Designing a nanobody against an OsmC family protein

How can a binder grip a surface that mixes charged groups, greasy side chains and exposed loop backbone? Charges and backbone need polar partners if they are to give up their water, while hydrocarbon needs close nonpolar cover. An OsmC family protein from Bacteroidota poses this problem to a nanobody.

Target sequence: MKKHVANAIWKGSVDEGSGNITTRSKALNNAPYSKTGRFADGPGTNPDELIAASHAGCFAMALSMFLGKEGYTPEALDVKAEVTMDPGKLQLVGSHLTLHAKIPGISEAKLLECANTAKDNCPISKALNMPITLDVHLV

Starting nanobody: EVQLVESGGGLVQAGGSLRLSCVASGITISKHNMAWYRQPPGNERDWVATIFGSSTLYADSVKGRFTVSRDNAKNTLYLQMNSLEPEDTATYYCWDINTKIWGQGTLVTVSS

Structure prediction before any mutation:
Amino acid sequence: MKKHVANAIWKGSVDEGSGNITTRSKALNNAPYSKTGRFADGPGTNPDELIAASHAGCFAMALSMFLGKEGYTPEALDVKAEVTMDPGKLQLVGSHLTLHAKIPGISEAKLLECANTAKDNCPISKALNMPITLDVHLV
Amino acid sequence: EVQLVESGGGLVQAGGSLRLSCVASGITISKHNMAWYRQPPGNERDWVATIFGSSTLYADSVKGRFTVSRDNAKNTLYLQMNSLEPEDTATYYCWDINTKIWGQGTLVTVSS
């Protein structure tokens, strides 16, 4: 079993306060977050974009593995994850993945097959209780 | 049984004001997170405002014009709507986030 750790400290009320997030690796190191950063156009990070970052990274790595099993080595897998938060439900309601892939020798059909397998099977996809959708572009 | 009953809708001219009420039964609204949604004719329900604890959130289209509040003694959620525009025409619903129950809706029509 492998553990990965992050910490958050929040000070003050939800309206007037703010917090900071630190990961063990220091990829986030006292990174600020706040109500306005989560629900409006305020600065800093937010929990919802961190889910998006995790999902994009997980999908890209899983896709690279499935492509390798099929004999392909990608030159680039450019993944965007758009995680939608419904403020009326206080709930994440979807993650939409957009892939632009540069993979020598692959057909669009094979790429789509591998990409859907990665979407369904990456560990973050399996942890999310929300719809996941995918657009695929072979470049 | 949880019930949410909206009232206060009607016909109003642009620039006018209305206050919507959502009377709750079967829950204590001070202990629940609540929201207002609206459904314009022929369209999907759109989020309008949320109240959770003492904190509020508003859709960009209504910020500065609409205010969500509650009266715990009356177990009632309010939406004060000022500076109404024809684009605010919709059926307005209250929503209890905790029980996932919708009200029946109240129609607001804003004429130009």

All structures and binding outcomes here are computed, not measured. Residues are numbered sequentially along each chain, not by an antibody scheme.

The site includes the target's loop from Pro87 to Lys89, flanked by strand residues Asp86 and Leu90. Val14 and Asp15 lie in another loop, and Lys35 and Phe39 are helical. The nanobody meets them with its framework and its three binding loops, CDR1 to CDR3. Each mutant is made from the best design so far, initially the starting nanobody.

Problem 1. The binder's Ser55, in CDR2, hydrogen-bonds to the target's Asp15 and Lys35. Does mutating serine 55 to arginine make the predicted association less stable? Solution. Yes, much less stable. No reliable binding pose emerges. Arginine could in principle pair with Asp15, but it is probably too long for this spot, and it brings positive charge near Lys35.

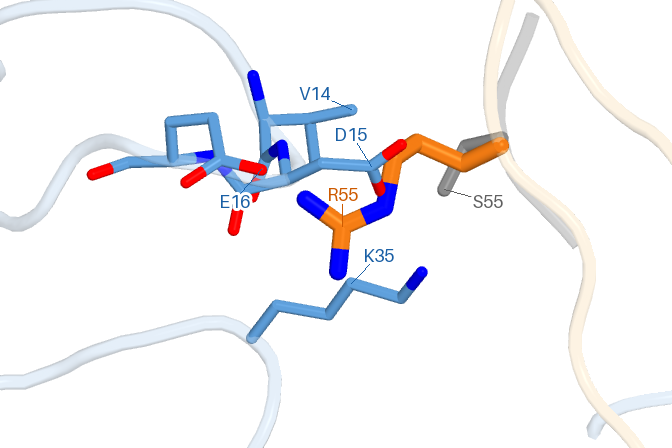
Serine 55 (gray) to arginine (orange), overlaid on the earlier pose, with target residues Val14, Asp15, Glu16 and Lys35 in blue. In every panel, a dashed line is a polar contact in that particular model; only those that persist from model to model count as bonds in the text.

Problem 2. The binder's Trp95, in CDR3, lies against the target's Lys89. Say whether tryptophan 95 to aspartate raises predicted binding. Solution. It doesn't; it lowers it sharply, and the model finds no convincing complex. An opposite charge looks attractive, but lysine also has a long hydrocarbon stem, which a ring can probably cover far better than a short carboxylate.

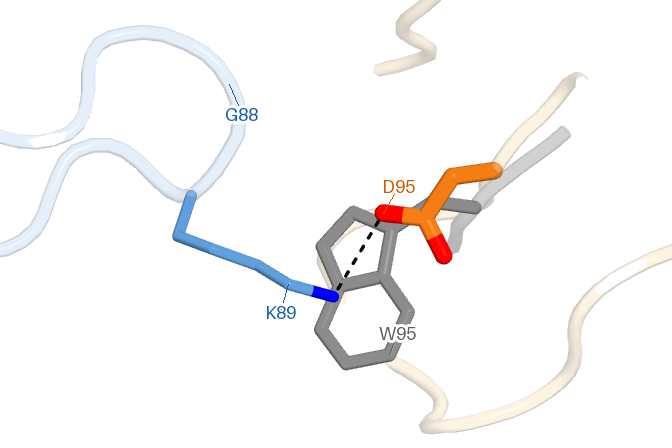
Tryptophan 95 to aspartate, with target Gly88 and Lys89.

Problem 3. The binder's Phe52, in CDR2, rests on the target's Leu90. Is the phenylalanine 52 to leucine mutant predicted to bind better than the best design so far, worse, or the same? Solution. Much worse. Leu52 meets the target's Phe39 instead, and the binder's Thr56 loses its backbone hydrogen bond to target Lys35. Binder Tyr37 now packs against target Lys89, and binder Thr50 and Ser54 gain hydrogen bonds to the target's Gly88 backbone and Asp15, respectively. These gains apparently cannot replace the ring's fit against Leu90.

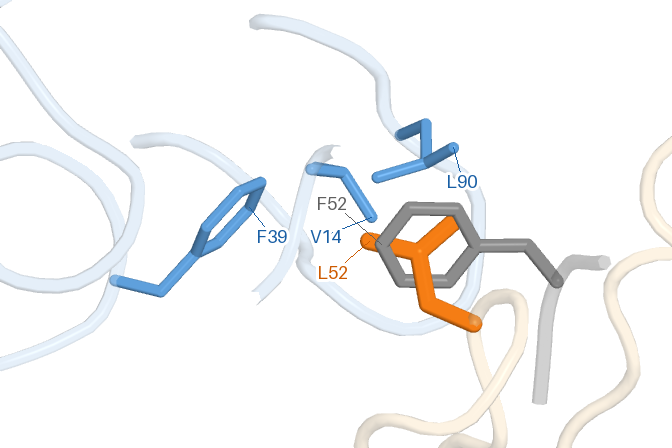
Phenylalanine 52 to leucine, with target Val14, Phe39 and Leu90.

Problem 4. The binder's Ser55 bonds to the target's Asp15 and Lys35 through a small polar side chain. Does serine 55 to tyrosine make the modelled association less stable? Solution. Yes, by a wide margin, leaving no dependable pose. Tyrosine keeps a hydroxyl, but at the far end of a rigid ring, probably too distant to serve the same partners.

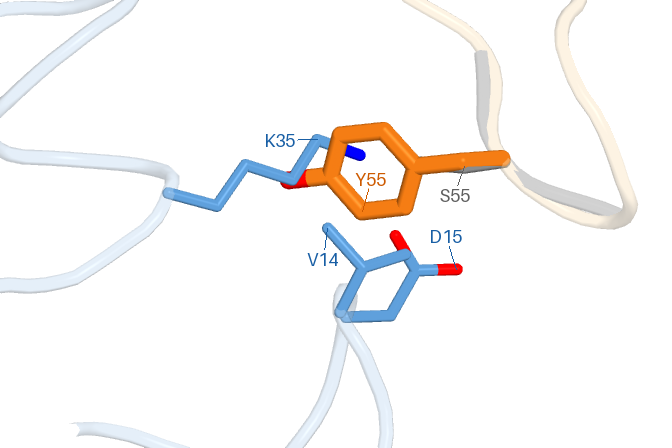
Serine 55 to tyrosine, overlaid on the earlier pose, with target Val14, Asp15 and Lys35.

Problem 5. The binder's Ala35, in CDR1, sits against the target's Gly88. Say whether alanine 35 to glutamine raises computed binding. Solution. It doesn't; binding falls steeply and the placement becomes uncertain. Glycine has no side chain, so the target's backbone can come very close here, and glutamine likely needs more room than that leaves.

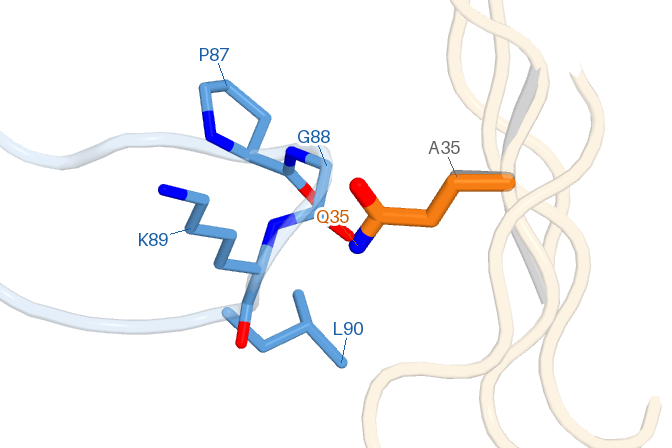
Alanine 35 to glutamine, overlaid on the earlier pose, with target Pro87, Gly88, Lys89 and Leu90.

Problem 6. The binder's Thr50, in CDR2, hydrogen-bonds to the backbone of the target's Pro87. Is threonine 50 to phenylalanine better, worse or the same for predicted binding? Solution. About the same, and the starting design stays. The binder adopts a different pose, with Phe50 against the target's Val93. The tie may therefore reflect another way of docking, and it does not show that a ring fits the original interface.

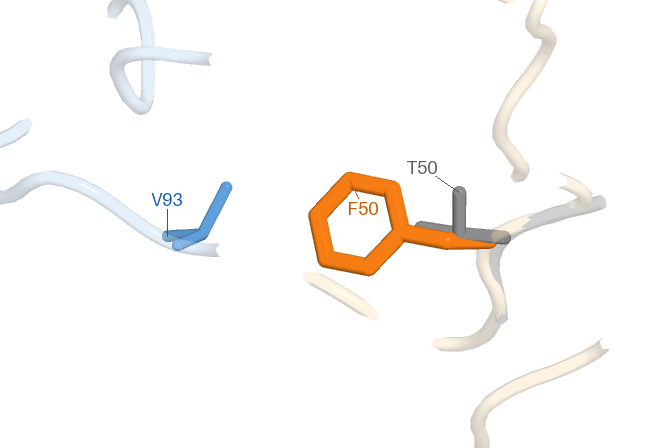
Threonine 50 to phenylalanine, with the earlier binder overlaid on the mutant's pose and target Val93 shown.

Problem 7. The binder's Ser55 offers its hydroxyl to the target's Asp15 and Lys35. Does serine 55 to glycine make the computed association less stable? Solution. Yes, far less stable, with no trustworthy pose. Glycine cannot crowd anything, so bulk alone does not explain this position. Taken with arginine and tyrosine, the result suggests a need for a hydrogen-bonding group at short reach. Glycine may also loosen the loop.

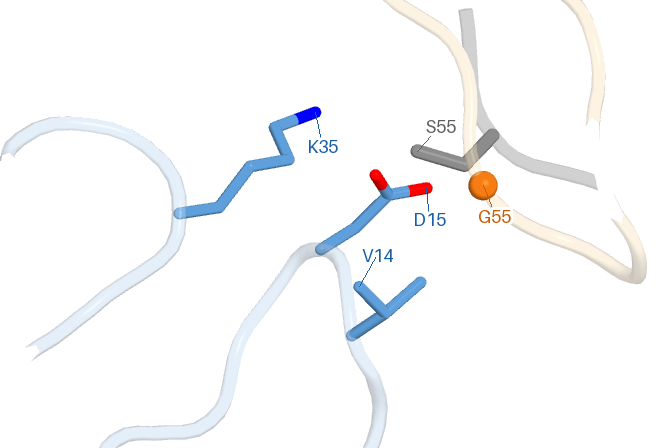
Serine 55 to glycine, with target Val14, Asp15 and Lys35.

Problem 8. The binder's Leu57, in CDR2, packs against the target's Phe39. Say whether leucine 57 to alanine raises predicted binding. Solution. It doesn't; it weakens it greatly, and the model cannot place the binder with confidence. A methyl group probably falls short of the phenyl ring, giving up a patch of buried hydrophobic surface.

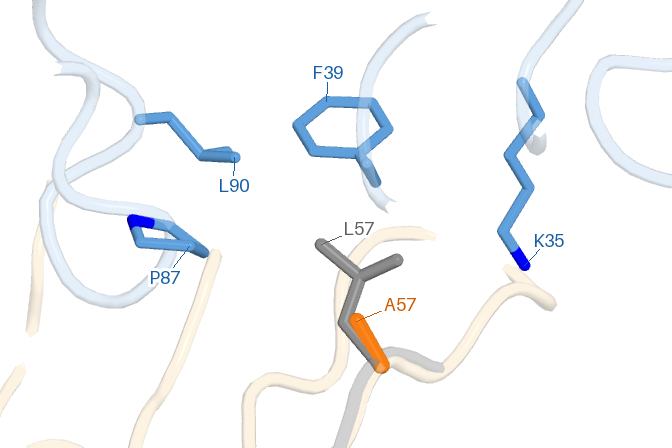
Leucine 57 to alanine, overlaid on the earlier pose, with target Lys35, Phe39, Pro87 and Leu90.

Problem 9. The binder's Ser54, in CDR2, only grazes the target's Asp15. Is the serine 54 to threonine mutant expected to bind better than the best design so far, worse, or the same? Solution. Much the same, so the mutation is not kept. Thr54 brushes Asp15 just as lightly. The position seems peripheral enough that an extra methyl group matters little.

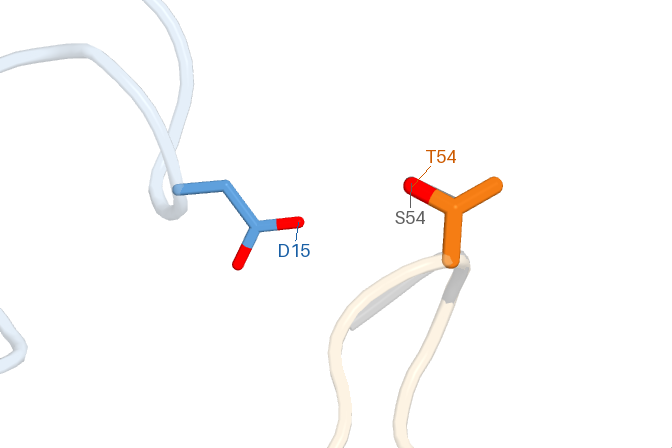
Serine 54 to threonine, with target Asp15.

Problem 10. The ring of the binder's Phe52 covers the target's Leu90. Does phenylalanine 52 to valine make the predicted association less stable? Solution. Yes, markedly, and no credible pose remains. Valine is hydrophobic but shorter even than leucine. Together the mutants suggest that this contact depends on the reach and flat face of the ring, beyond simple greasiness.

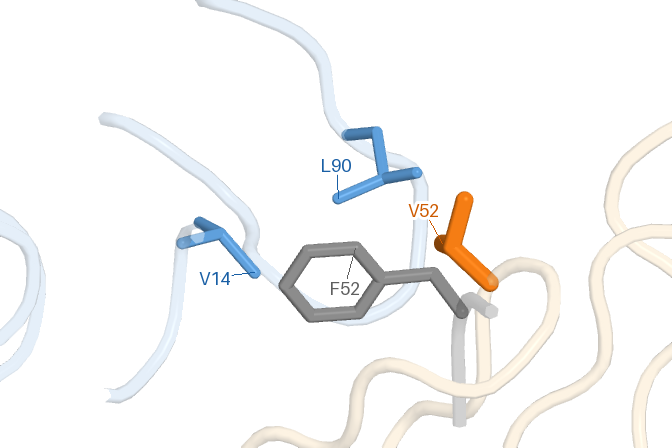
Phenylalanine 52 to valine, with target Val14 and Leu90.

Problem 11. The binder's Phe52 makes a nonpolar contact with the target's Leu90. Say whether phenylalanine 52 to glutamate raises modelled binding. Solution. It doesn't; it lowers it severely, with no well-defined complex. The ring is gone again, and a carboxylate beside leucine would likely shed water without gaining a polar partner.

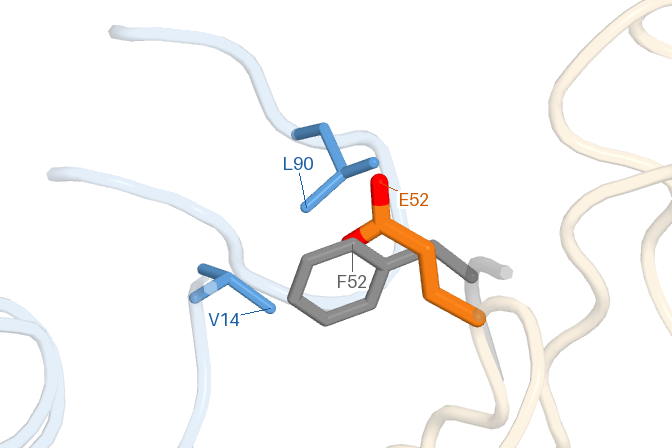
Phenylalanine 52 to glutamate, with target Val14 and Leu90.

Problem 12. The binder's Ile97, in CDR3, lies along the target's Gly88, Lys89 and Leu90. Is isoleucine 97 to glycine better, worse or the same for computed binding? Solution. About the same, and Ile97 is retained. Gly97 makes no lasting contact with the target, while the binder's Tyr37 gains packing against target Asp86. That may compensate, or the isoleucine may contribute less than its contacts suggest.

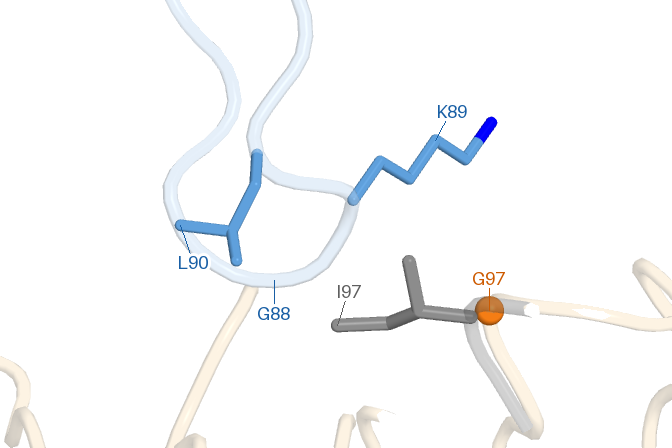
Isoleucine 97 to glycine, with target Gly88, Lys89 and Leu90.

Problem 13. The binder's Ile97 presents only hydrocarbon to the target's Gly88, Lys89 and Leu90. Does isoleucine 97 to arginine make the predicted association less stable? Solution. Yes, it becomes less stable. Arg97 packs against Lys89 and Leu90 and hydrogen-bonds to their backbone, and binder Tyr37 again gains packing against target Asp86. The added contacts do not explain the decline. Since glycine is tolerated, the cost may lie in confining a long, positive side chain beside Lys89.

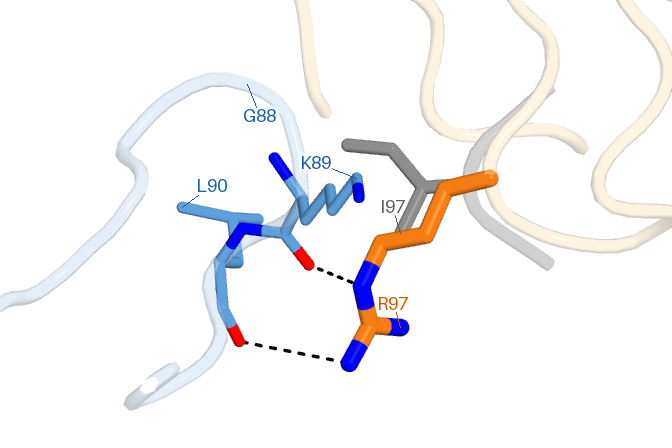
Isoleucine 97 to arginine, with target Gly88, Lys89 and Leu90.

Problem 14. The binder's Thr50 hydrogen-bonds to the main chain at the target's Pro87. Say whether threonine 50 to isoleucine raises expected binding. Solution. It doesn't; it lowers it drastically, and the model settles on no firm pose. Isoleucine keeps threonine's branching but lacks its hydroxyl and is larger. The original pose probably relies on that small polar group, since phenylalanine holds level only in a different arrangement.

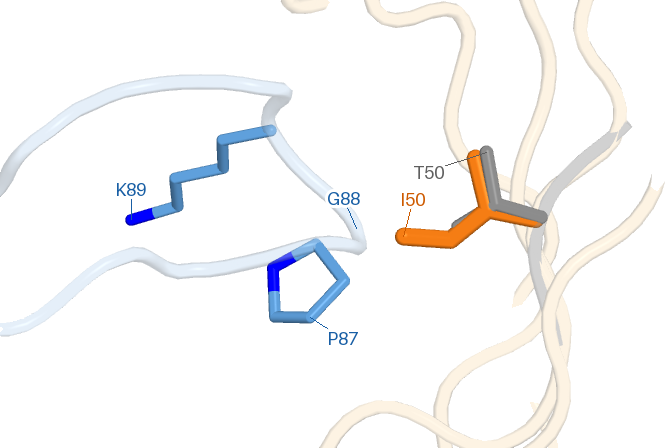
Threonine 50 to isoleucine, overlaid on the earlier pose, with target Pro87, Gly88 and Lys89.

Problem 15. The binder's Trp95 sets its double ring against the target's Lys89. Is the tryptophan 95 to tyrosine mutant predicted to bind better than the best design so far, worse, or the same? Solution. Better, and it becomes the best design so far. Tyr95 still packs against Lys89, so the contacts alone do not explain the gain. A smaller ring may fit more comfortably while keeping the aromatic face that aspartate lacks.

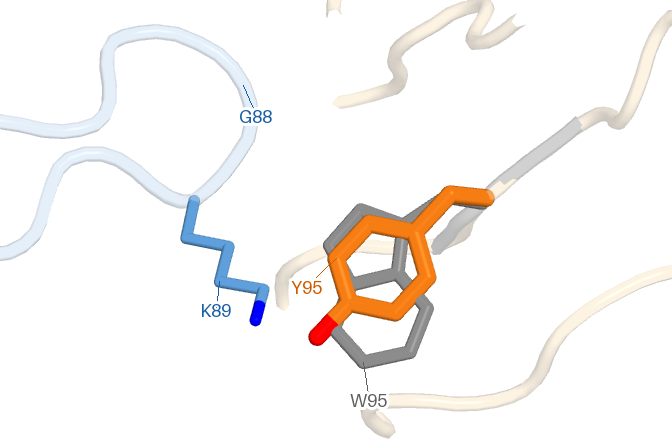
Tryptophan 95 to tyrosine, with target Gly88 and Lys89.

Problem 16. In the design carrying Tyr95, the binder's Ala35 touches the target's Gly88. Does alanine 35 to serine make the modelled association less stable? Solution. No, association becomes more stable, and the mutation is kept. Ser35 preserves the packing and adds a hydrogen bond to the Gly88 backbone. Unlike glutamine, serine seems small enough to bring a polar group into this tight space.

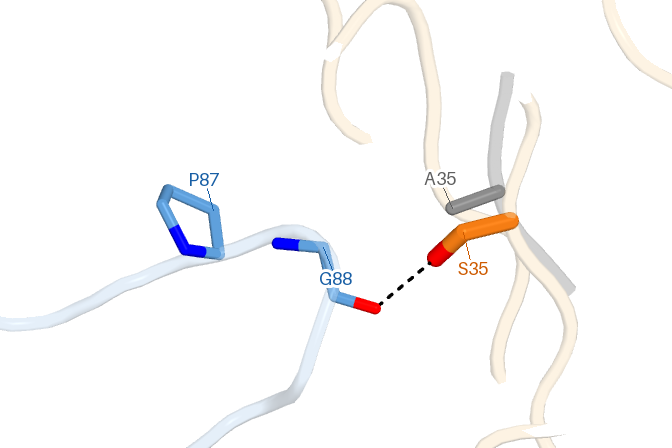
Alanine 35 to serine, with target Pro87 and Gly88.

The best design overall carries tryptophan 95 to tyrosine and alanine 35 to serine. It is predicted to bind better than the starting nanobody, with moderate confidence in the modelled interface.

Final nanobody: EVQLVESGGGLVQAGGSLRLSCVASGITISKHNMSWYRQPPGNERDWVATIFGSSTLYADSVKGRFTVSRDNAKNTLYLQMNSLEPEDTATYYCYDINTKIWGQGTLVTVSS

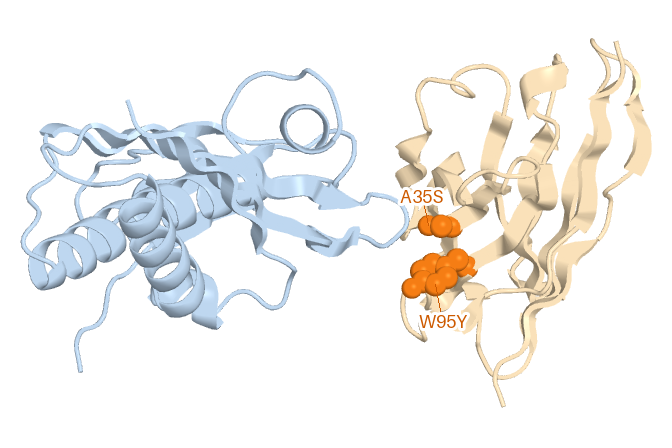
The final complex, with the target pale blue, the binder pale orange and the mutated side chains as orange spheres.

What does this target want from a binder? The predictions favor short hydroxyl side chains at its polar spots: binder Ser35 at the target's Gly88 backbone, Thr50 at the Pro87 backbone, and Ser55 at Asp15 and Lys35. They also favor well-fitted cover for its hydrocarbon: binder Phe52 on target Leu90 and Val14, Leu57 on Phe39, and an aromatic ring at 95, preferably tyrosine, on Lys89. The binder's Asn33, Tyr37, Trp47 and Thr56 contact the target too, but are untested. Binder position 54 tolerates threonine, and 97 tolerates glycine.

The predictions argue against long side chains at binder positions 35 and 55, removing the hydroxyl at 50 or 55 if this pose is to be kept, and shrinking 52 or 57. They likewise disfavor an acid at 52 or 95 and arginine at 97, even where a new charge pair or hydrogen bond looks inviting.